User: What is the target?

Expert: An aldehyde dehydrogenase, possibly just one domain of it. The site is mostly helical, mixing hydrophobic and charged side chains, with a loop alongside.

User: Here is the target: MNHARKNQPLVLPDDLAEAQLLMERLSADCTRVRGQIDAAKAERQATGRYADPNWFHRVSTALRWMNRDRQRLQDHIAALRRRAGAGHDQALIKRLRVLVGEEAFEACRQLAAHDEVGGHG
And the starting nanobody: QVQLQESGGGLVQAGGSLRVSCAASGRTFGILIMAWFRQAPGKEREFLAAMLYDVVLGYGDSVRGRFTISRDYAKNSVDLQLDGLRPEDTAVYYCAASSDAVTPTAAPEYAYWGQGTQVTVSS

Structure prediction before any mutation:
Amino acid sequence: MNHARKNQPLVLPDDLAEAQLLMERLSADCTRVRGQIDAAKAERQATGRYADPNWFHRVSTALRWMNRDRQRLQDHIAALRRRAGAGHDQALIKRLRVLVGEEAFEACRQLAAHDEVGGHG
Amino acid sequence: QVQLQESGGGLVQAGGSLRVSCAASGRTFGILIMAWFRQAPGKEREFLAAMLYDVVLGYGDSVRGRFTISRDYAKNSVDLQLDGLRPEDTAVYYCAASSDAVTPTAAPEYAYWGQGTQVTVSS
């Protein structure tokens, strides 16, 4: 009876490109599964034939878990993008520091800190 | 396009166990259902088990309670654990895959098939 529940959460890749590819696949699969459910409903209505009585339950259960995992993966991708952006900014700042020198860099840091304090919050 | 490769077959004594595995490679993006079938000489292919995502869609009547299917969705792989093996389980075991959520028991609904792995159960 426990097969209706997802046993383990989808493992979310830490590589952004892999996560995006998995998201594309999972989204496409959700669309196809919904289409198959709709097609089976239409056939039943037209012919009165019904396949395995548990088919709709099992396939609908799979779609629910796929949608939940799709949301988890979406949130994960957003986090990966934020980390990549922050990492890029830090690398750029490090390179600029070398180019402009420590004295000029520290002056820029003091001016930037002043700008931050000027705003509430 | 999609290639399915089975492994894990062999010779085992009655009452024994085996685990057969299947891995998909190539353009696997469109695979939706993965399933196991078997074929003994002179017989039609027999449905054993199928999965959609992480949900079992069904088991064949002759193997229910003895065989267990499992799948790794991200890797497009599927395993079948064969327990309580009997001489009548002797067959070539085939992995199959479909891009649609079709009737899982019907072999013609599957577009992709592996070459099969032989399982032989001695008495």

Expert: Numbering runs sequentially along each chain, with no antibody scheme. Substitutions are in the binder, and the residues they contact are the target's. All structures and binding outcomes here are computed, not measured.

User: Binder L52 in CDR2 rests on target V59, and D100 in CDR3 grazes Q36. Does L52Q/D100L weaken or strengthen association?

Expert: It is predicted to weaken it greatly, with no reliable pose. Polar glutamine may suit V59 poorly, but either substitution could be responsible.

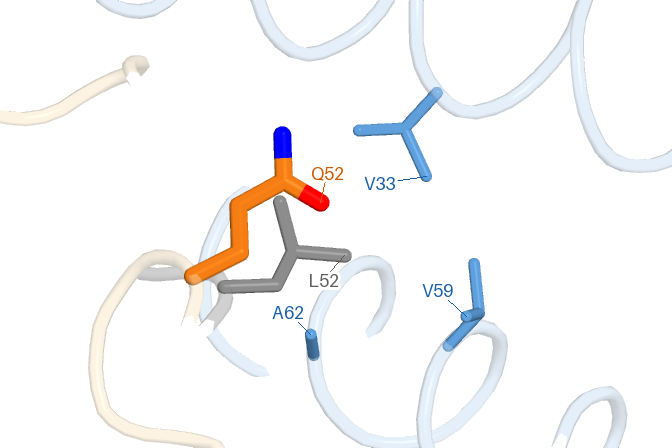
L52Q (old side chain gray, new orange) is overlaid on the earlier pose beside target V33, V59 and A62 (blue). Dashes in these pictures mark polar contacts in a single prediction; only those that persist from model to model count as bonds in the text.

User: Binder L57 in CDR2 only brushes R58 and V59. Does L52F/L57Y impair binding?

Expert: Yes, predicted binding is impaired. F52 still meets V59 and Y57 engages R58, but binder L32 loses D29 and binder D54 nears the like-charged D69. The rings may shift the fit.

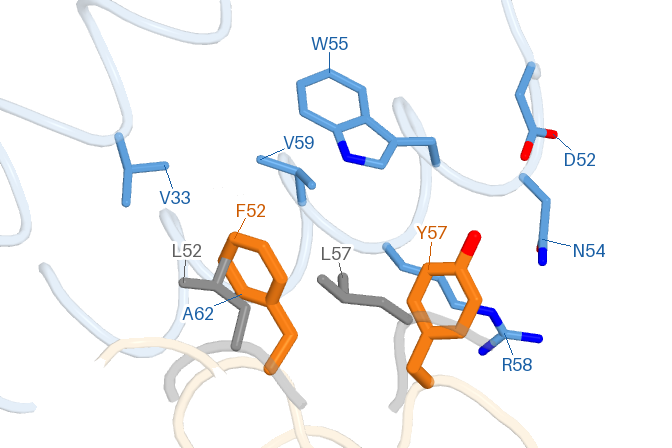
L52F/L57Y is shown with target W55, R58, V59 and A62.

User: Binder Y53 in CDR2 lies against W65 and M66 and hydrogen-bonds to D69. Evaluate L52F/Y53V: better, worse or equivalent?

Expert: A far worse predicted binder, with no settled pose. The previous variant keeps a pose with F52, so suspicion falls on losing tyrosine's ring and hydroxyl.

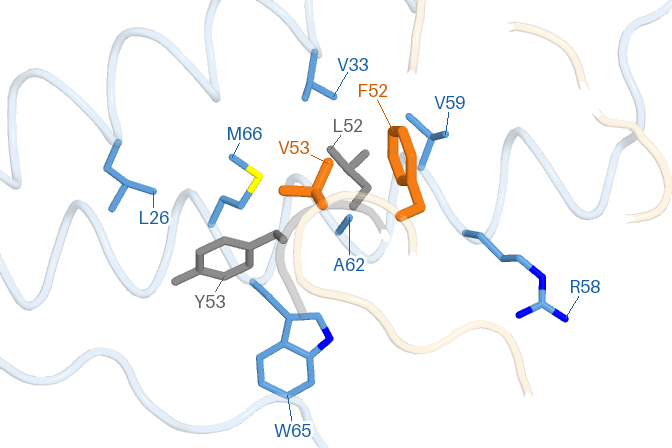
L52F/Y53V is shown with target V59, W65 and M66.

User: Binder L32 in CDR1 sits against target D29, R32 and V33. Imagine L32Y/Y53Q, which again replaces the tyrosine. How would affinity compare?

Expert: Predicted affinity is much lower, and placement is uncertain. Glutamine probably cannot cover W65 and M66 as a ring does, though Y32 may also hurt.

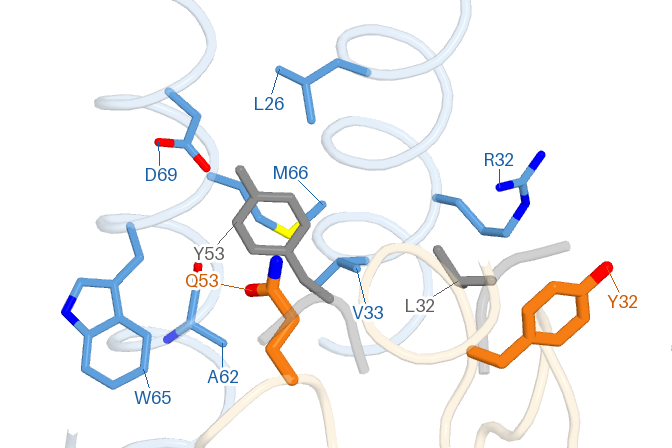
L32Y/Y53Q is shown with target R32, V33, W65 and M66.

User: In CDR3, binder S99 has a backbone hydrogen bond with R32, and D100 skims Q36. Does S99L/D100S weaken or strengthen association?

Expert: The prediction is much weaker association, without a dependable pose. Those sparse contacts don't explain it.

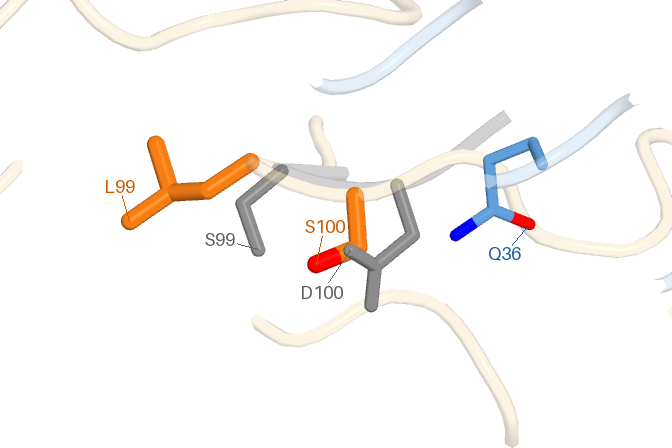
S99L/D100S is overlaid on the earlier pose near target Q36.

User: Binder F29 in CDR1 leans on R25, and D54 in CDR2 forms a salt bridge with K6. Does F29S/D54K impair binding?

Expert: No, it improves predicted binding and becomes the running best. S29 makes little contact, while K54 bonds to Q8's backbone and forms a salt bridge with D69. Removing an acid near D69 plausibly helps, though neither substitution is isolated.

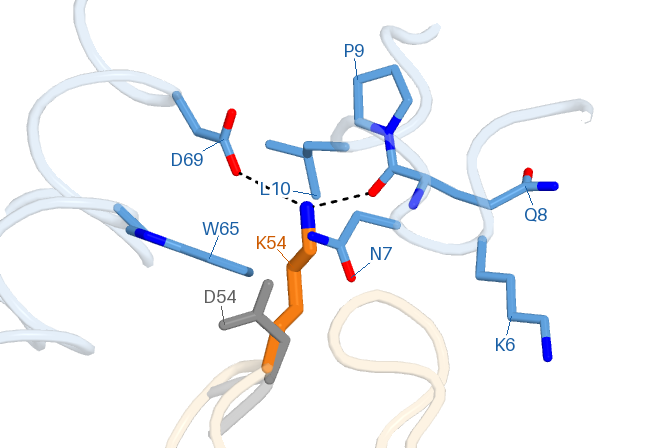
D54K is shown with target K6, Q8 and D69.

User: Binder G30 in CDR1 bonds through its backbone to target R32, which binder L32 also touches. Evaluate G30R/L32D.

Expert: Far worse, by prediction. R30 finds no lasting partner. D32 pairs with target R32 but leaves V33 and sits near acidic D29, probably a poor trade.

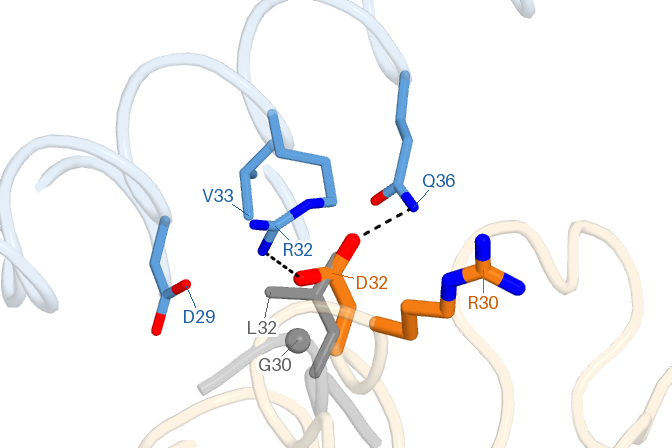
G30R/L32D is shown with target D29, R32, V33 and Q36.

User: Binder Y53 now touches L26 as well as W65, M66 and D69, and L57 holds R58 by packing and a backbone bond. How would Y53R/L57F compare in affinity?

Expert: It is expected to be far lower, with no trustworthy pose. Arginine could in principle pair with D69, but likely fits the hydrophobic surroundings poorly.

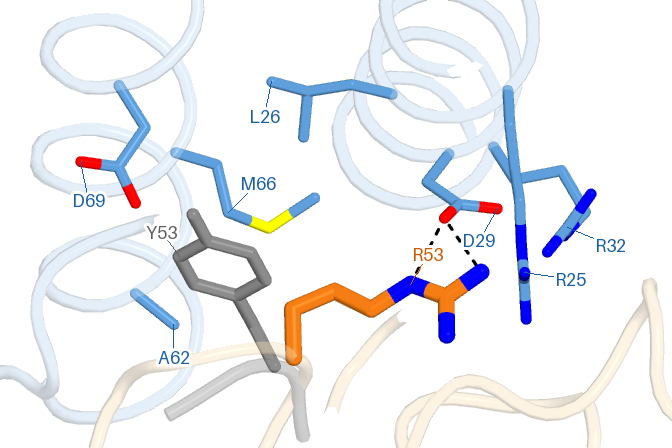
Y53R is shown with target L26, M66 and D69.

User: Binder L32 still meets D29, R32 and V33, and L57 meets R58. Does L32F/L57F weaken or strengthen association?

Expert: It weakens it in the model. F32 keeps V33 but swaps its other partners for A62 and M66, and F57 loses the backbone bond. A pose survives with F57, which points to Y53R in the previous variant.

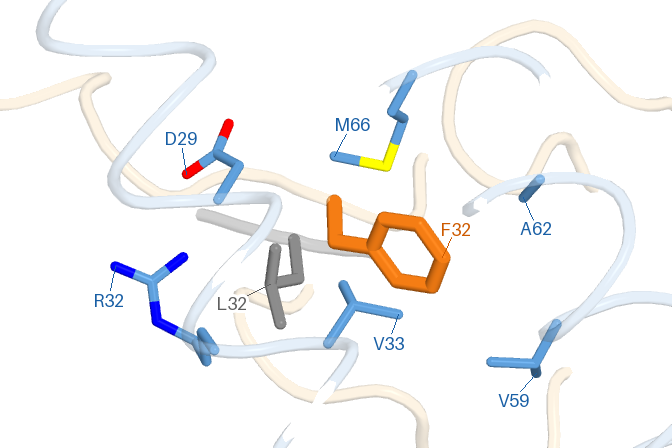
L32F is shown with target V33, A62 and M66.

User: Binder K54 links to Q8 and D69, while A101 in CDR3 touches Q36 and has a backbone bond with W55. Does K54I/A101I impair binding?

Expert: No, predicted binding is about the same, so the running best stays. I54 lies against N7 and W65, and I101 against V33, Q36, W55 and V59. The salt bridge seems dispensable, perhaps offset by new packing.

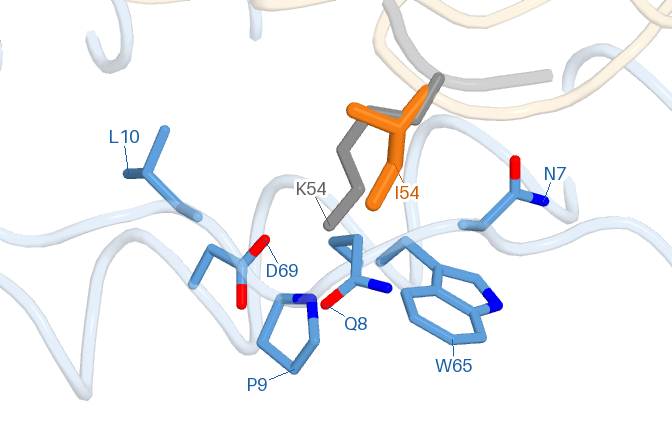
K54I is shown with target N7, W65 and D69.

User: Binder G30 and V56, the latter in CDR2, make backbone bonds to R32 and R58 respectively. Evaluate G30R/V56P.

Expert: Equivalent in the prediction, and not carried forward. Both bonds persist, presumably because they need no particular side chain, though binder L57 loses its own. This suggests L32D drives the G30R/L32D loss.

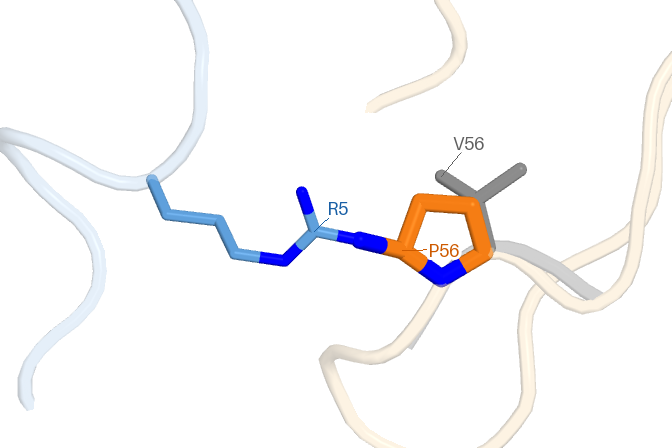
V56P is shown with target R5.

User: Imagine L32Y/A101Y, replacing the binder leucine on D29, R32 and V33 and the alanine by Q36 and W55. How would affinity compare?

Expert: Computed affinity is much lower. The tyrosines hydrogen-bond to Q36 and W55 respectively, but D29 contact and binder G30's bond disappear. Two large rings may crowd this region.

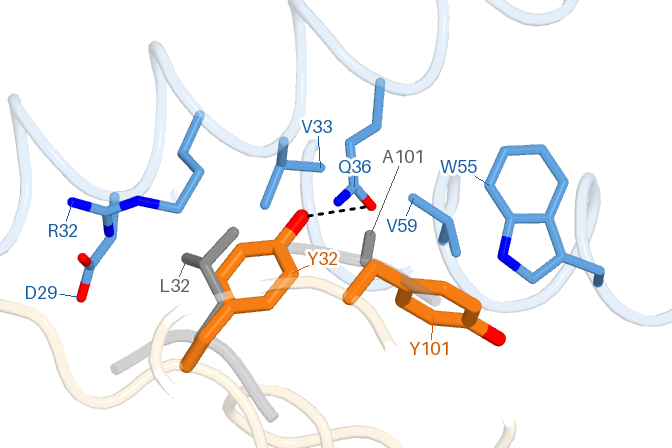
L32Y/A101Y is shown with target R32, V33, Q36 and W55.

User: Does Y53N/L57Y, altering the binder's contacts around W65 and R58, weaken or strengthen association?

Expert: It sharply weakens predicted association, leaving no clear pose. Y57 permits a pose in L52F/L57Y, so the short, polar asparagine is the likelier cause.

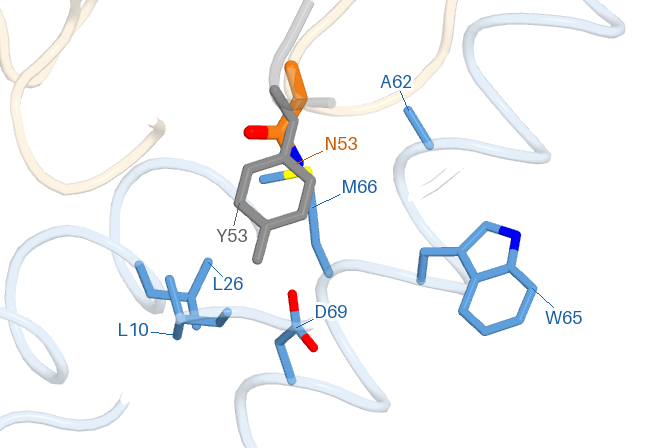
Y53N is shown with target L26, W65, M66 and D69.

User: Binder L32 covers V33, and Y53 hydrogen-bonds to D69. Does L32H/Y53F impair binding?

Expert: Yes, severely, according to the model. F53 keeps the packing but lacks the hydroxyl for D69, and H32 bonds to D29 but leaves V33. Either loss could matter.

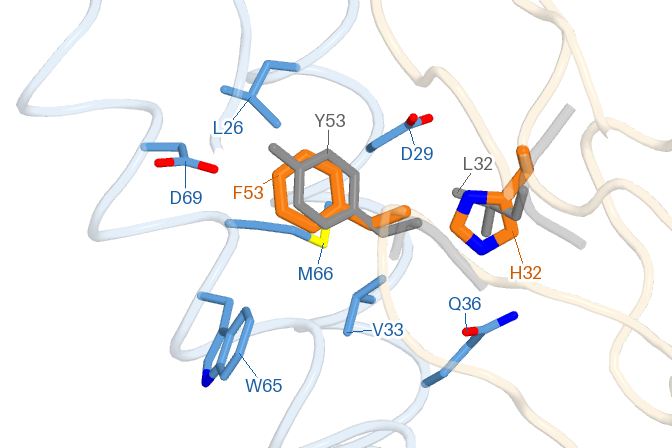
L32H/Y53F is shown with target D29, V33, W65 and D69.

User: Binder S29 hardly reaches R25, D29 and R32, while V55 in CDR2 rests on R58, T61 and A62. Evaluate S29D/V55I.

Expert: Predicted to be equivalent, so it is not kept. The new aspartate stays peripheral, and I55 trades R58 for W65, apparently an even exchange.

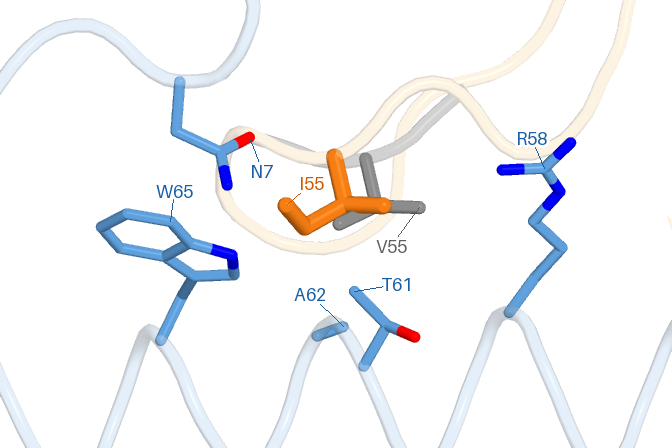
V55I is shown with target R58, T61, A62 and W65.

User: Binder L57 engages R58, and V102 in CDR3 has a backbone bond with W55. How would L57M/V102L compare in affinity?

Expert: Predicted affinity is higher, making this the running best. M57 spans W55, R58 and V59, L102 reaches F56 and V59, and binder T105 gains W55, although two backbone bonds with target R32 go. The longer, nonaromatic side chains probably cover this hydrophobic patch better, but their shares can't be separated.

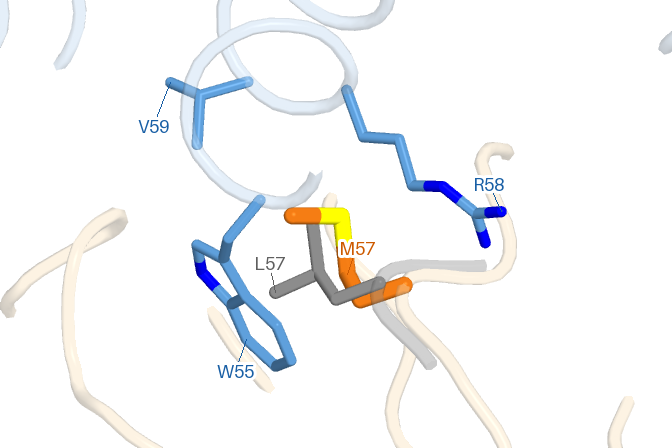
L57M is shown with target W55, R58 and V59.

User: Binder L52 now touches V59 and A62, and V55 touches T61 and A62. Does L52M/V55Q weaken or strengthen association?

Expert: It is modelled to weaken it. M52 adds V33 and Q55 adds R58, but binder K54 and V56 lose bonds to P9 and R58. The longer side chains may displace CDR2.

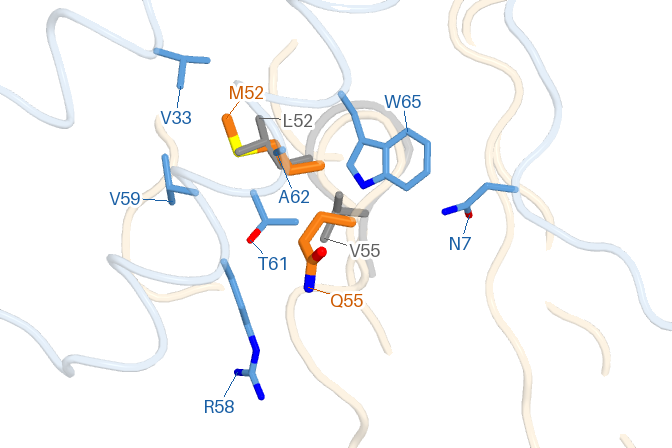
L52M/V55Q is shown with target V33, R58, V59 and A62.

User: Binder I33 in CDR1 grazes W55, and Y53 still spans L26, W65, M66 and D69. Does I33V/Y53T impair binding?

Expert: Yes, predicted binding is badly impaired. The valine makes no consistent contact, and T53 reaches only D29 and M66. Threonine is probably too small to fill tyrosine's place.

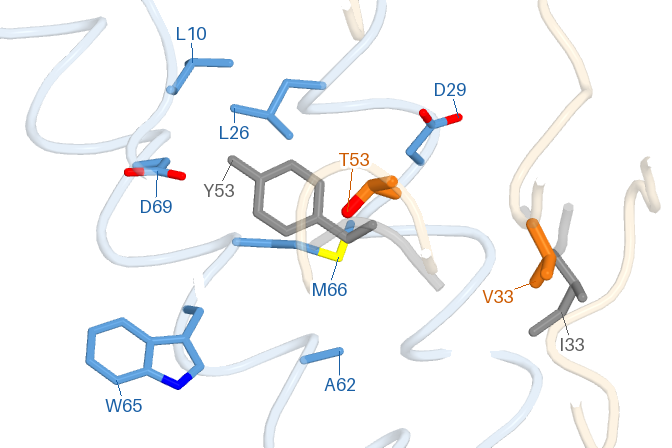
I33V/Y53T is shown with target L26, D29, W65, M66 and D69.

User: Which design is best overall?

Expert: F29S/D54K/L57M/V102L, predicted to bind far better than the start, with a confidently modelled interface.
Its sequence is: QVQLQESGGGLVQAGGSLRVSCAASGRTSGILIMAWFRQAPGKEREFLAAMLYKVVMGYGDSVRGRFTISRDYAKNSVDLQLDGLRPEDTAVYYCAASSDALTPTAAPEYAYWGQGTQVTVSS

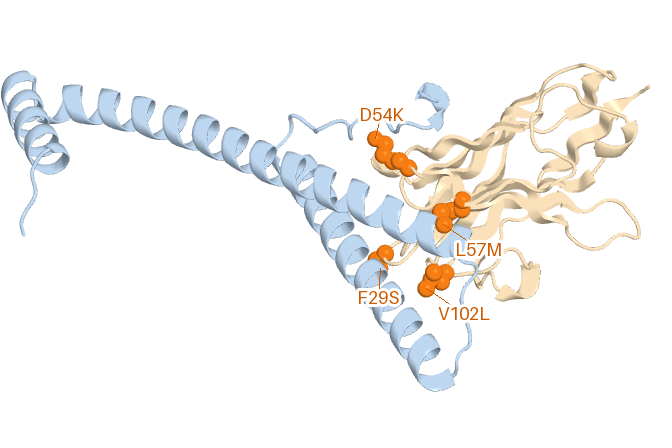
The final complex shows the target in pale blue, the binder in pale orange and substituted side chains as orange spheres.

User: What does this target want from a binder?

Expert: The predictions favor tyrosine at binder position 53, with its ring against L26, W65 and M66 and a hydrogen bond to D69. They favor leucine at 32 against V33 and at 52 against V59 and A62. Methionine at 57 and leucine at 102 together suit the W55, F56 and V59 patch.

Position 54 takes lysine or, alongside A101I, isoleucine. In the final design, K54 bonds to the target's N7–P9 loop. Valine or isoleucine suits 55, while 29, 30 and 56 appear tolerant. Framework Y73 and N76 also contact R25, but remain untested.

The predictions argue against replacing Y53, putting rings or an acid at 32, putting rings at 52 or 57, and disturbing S99 or D100. Since substitutions come in pairs, each of these preferences is an inference.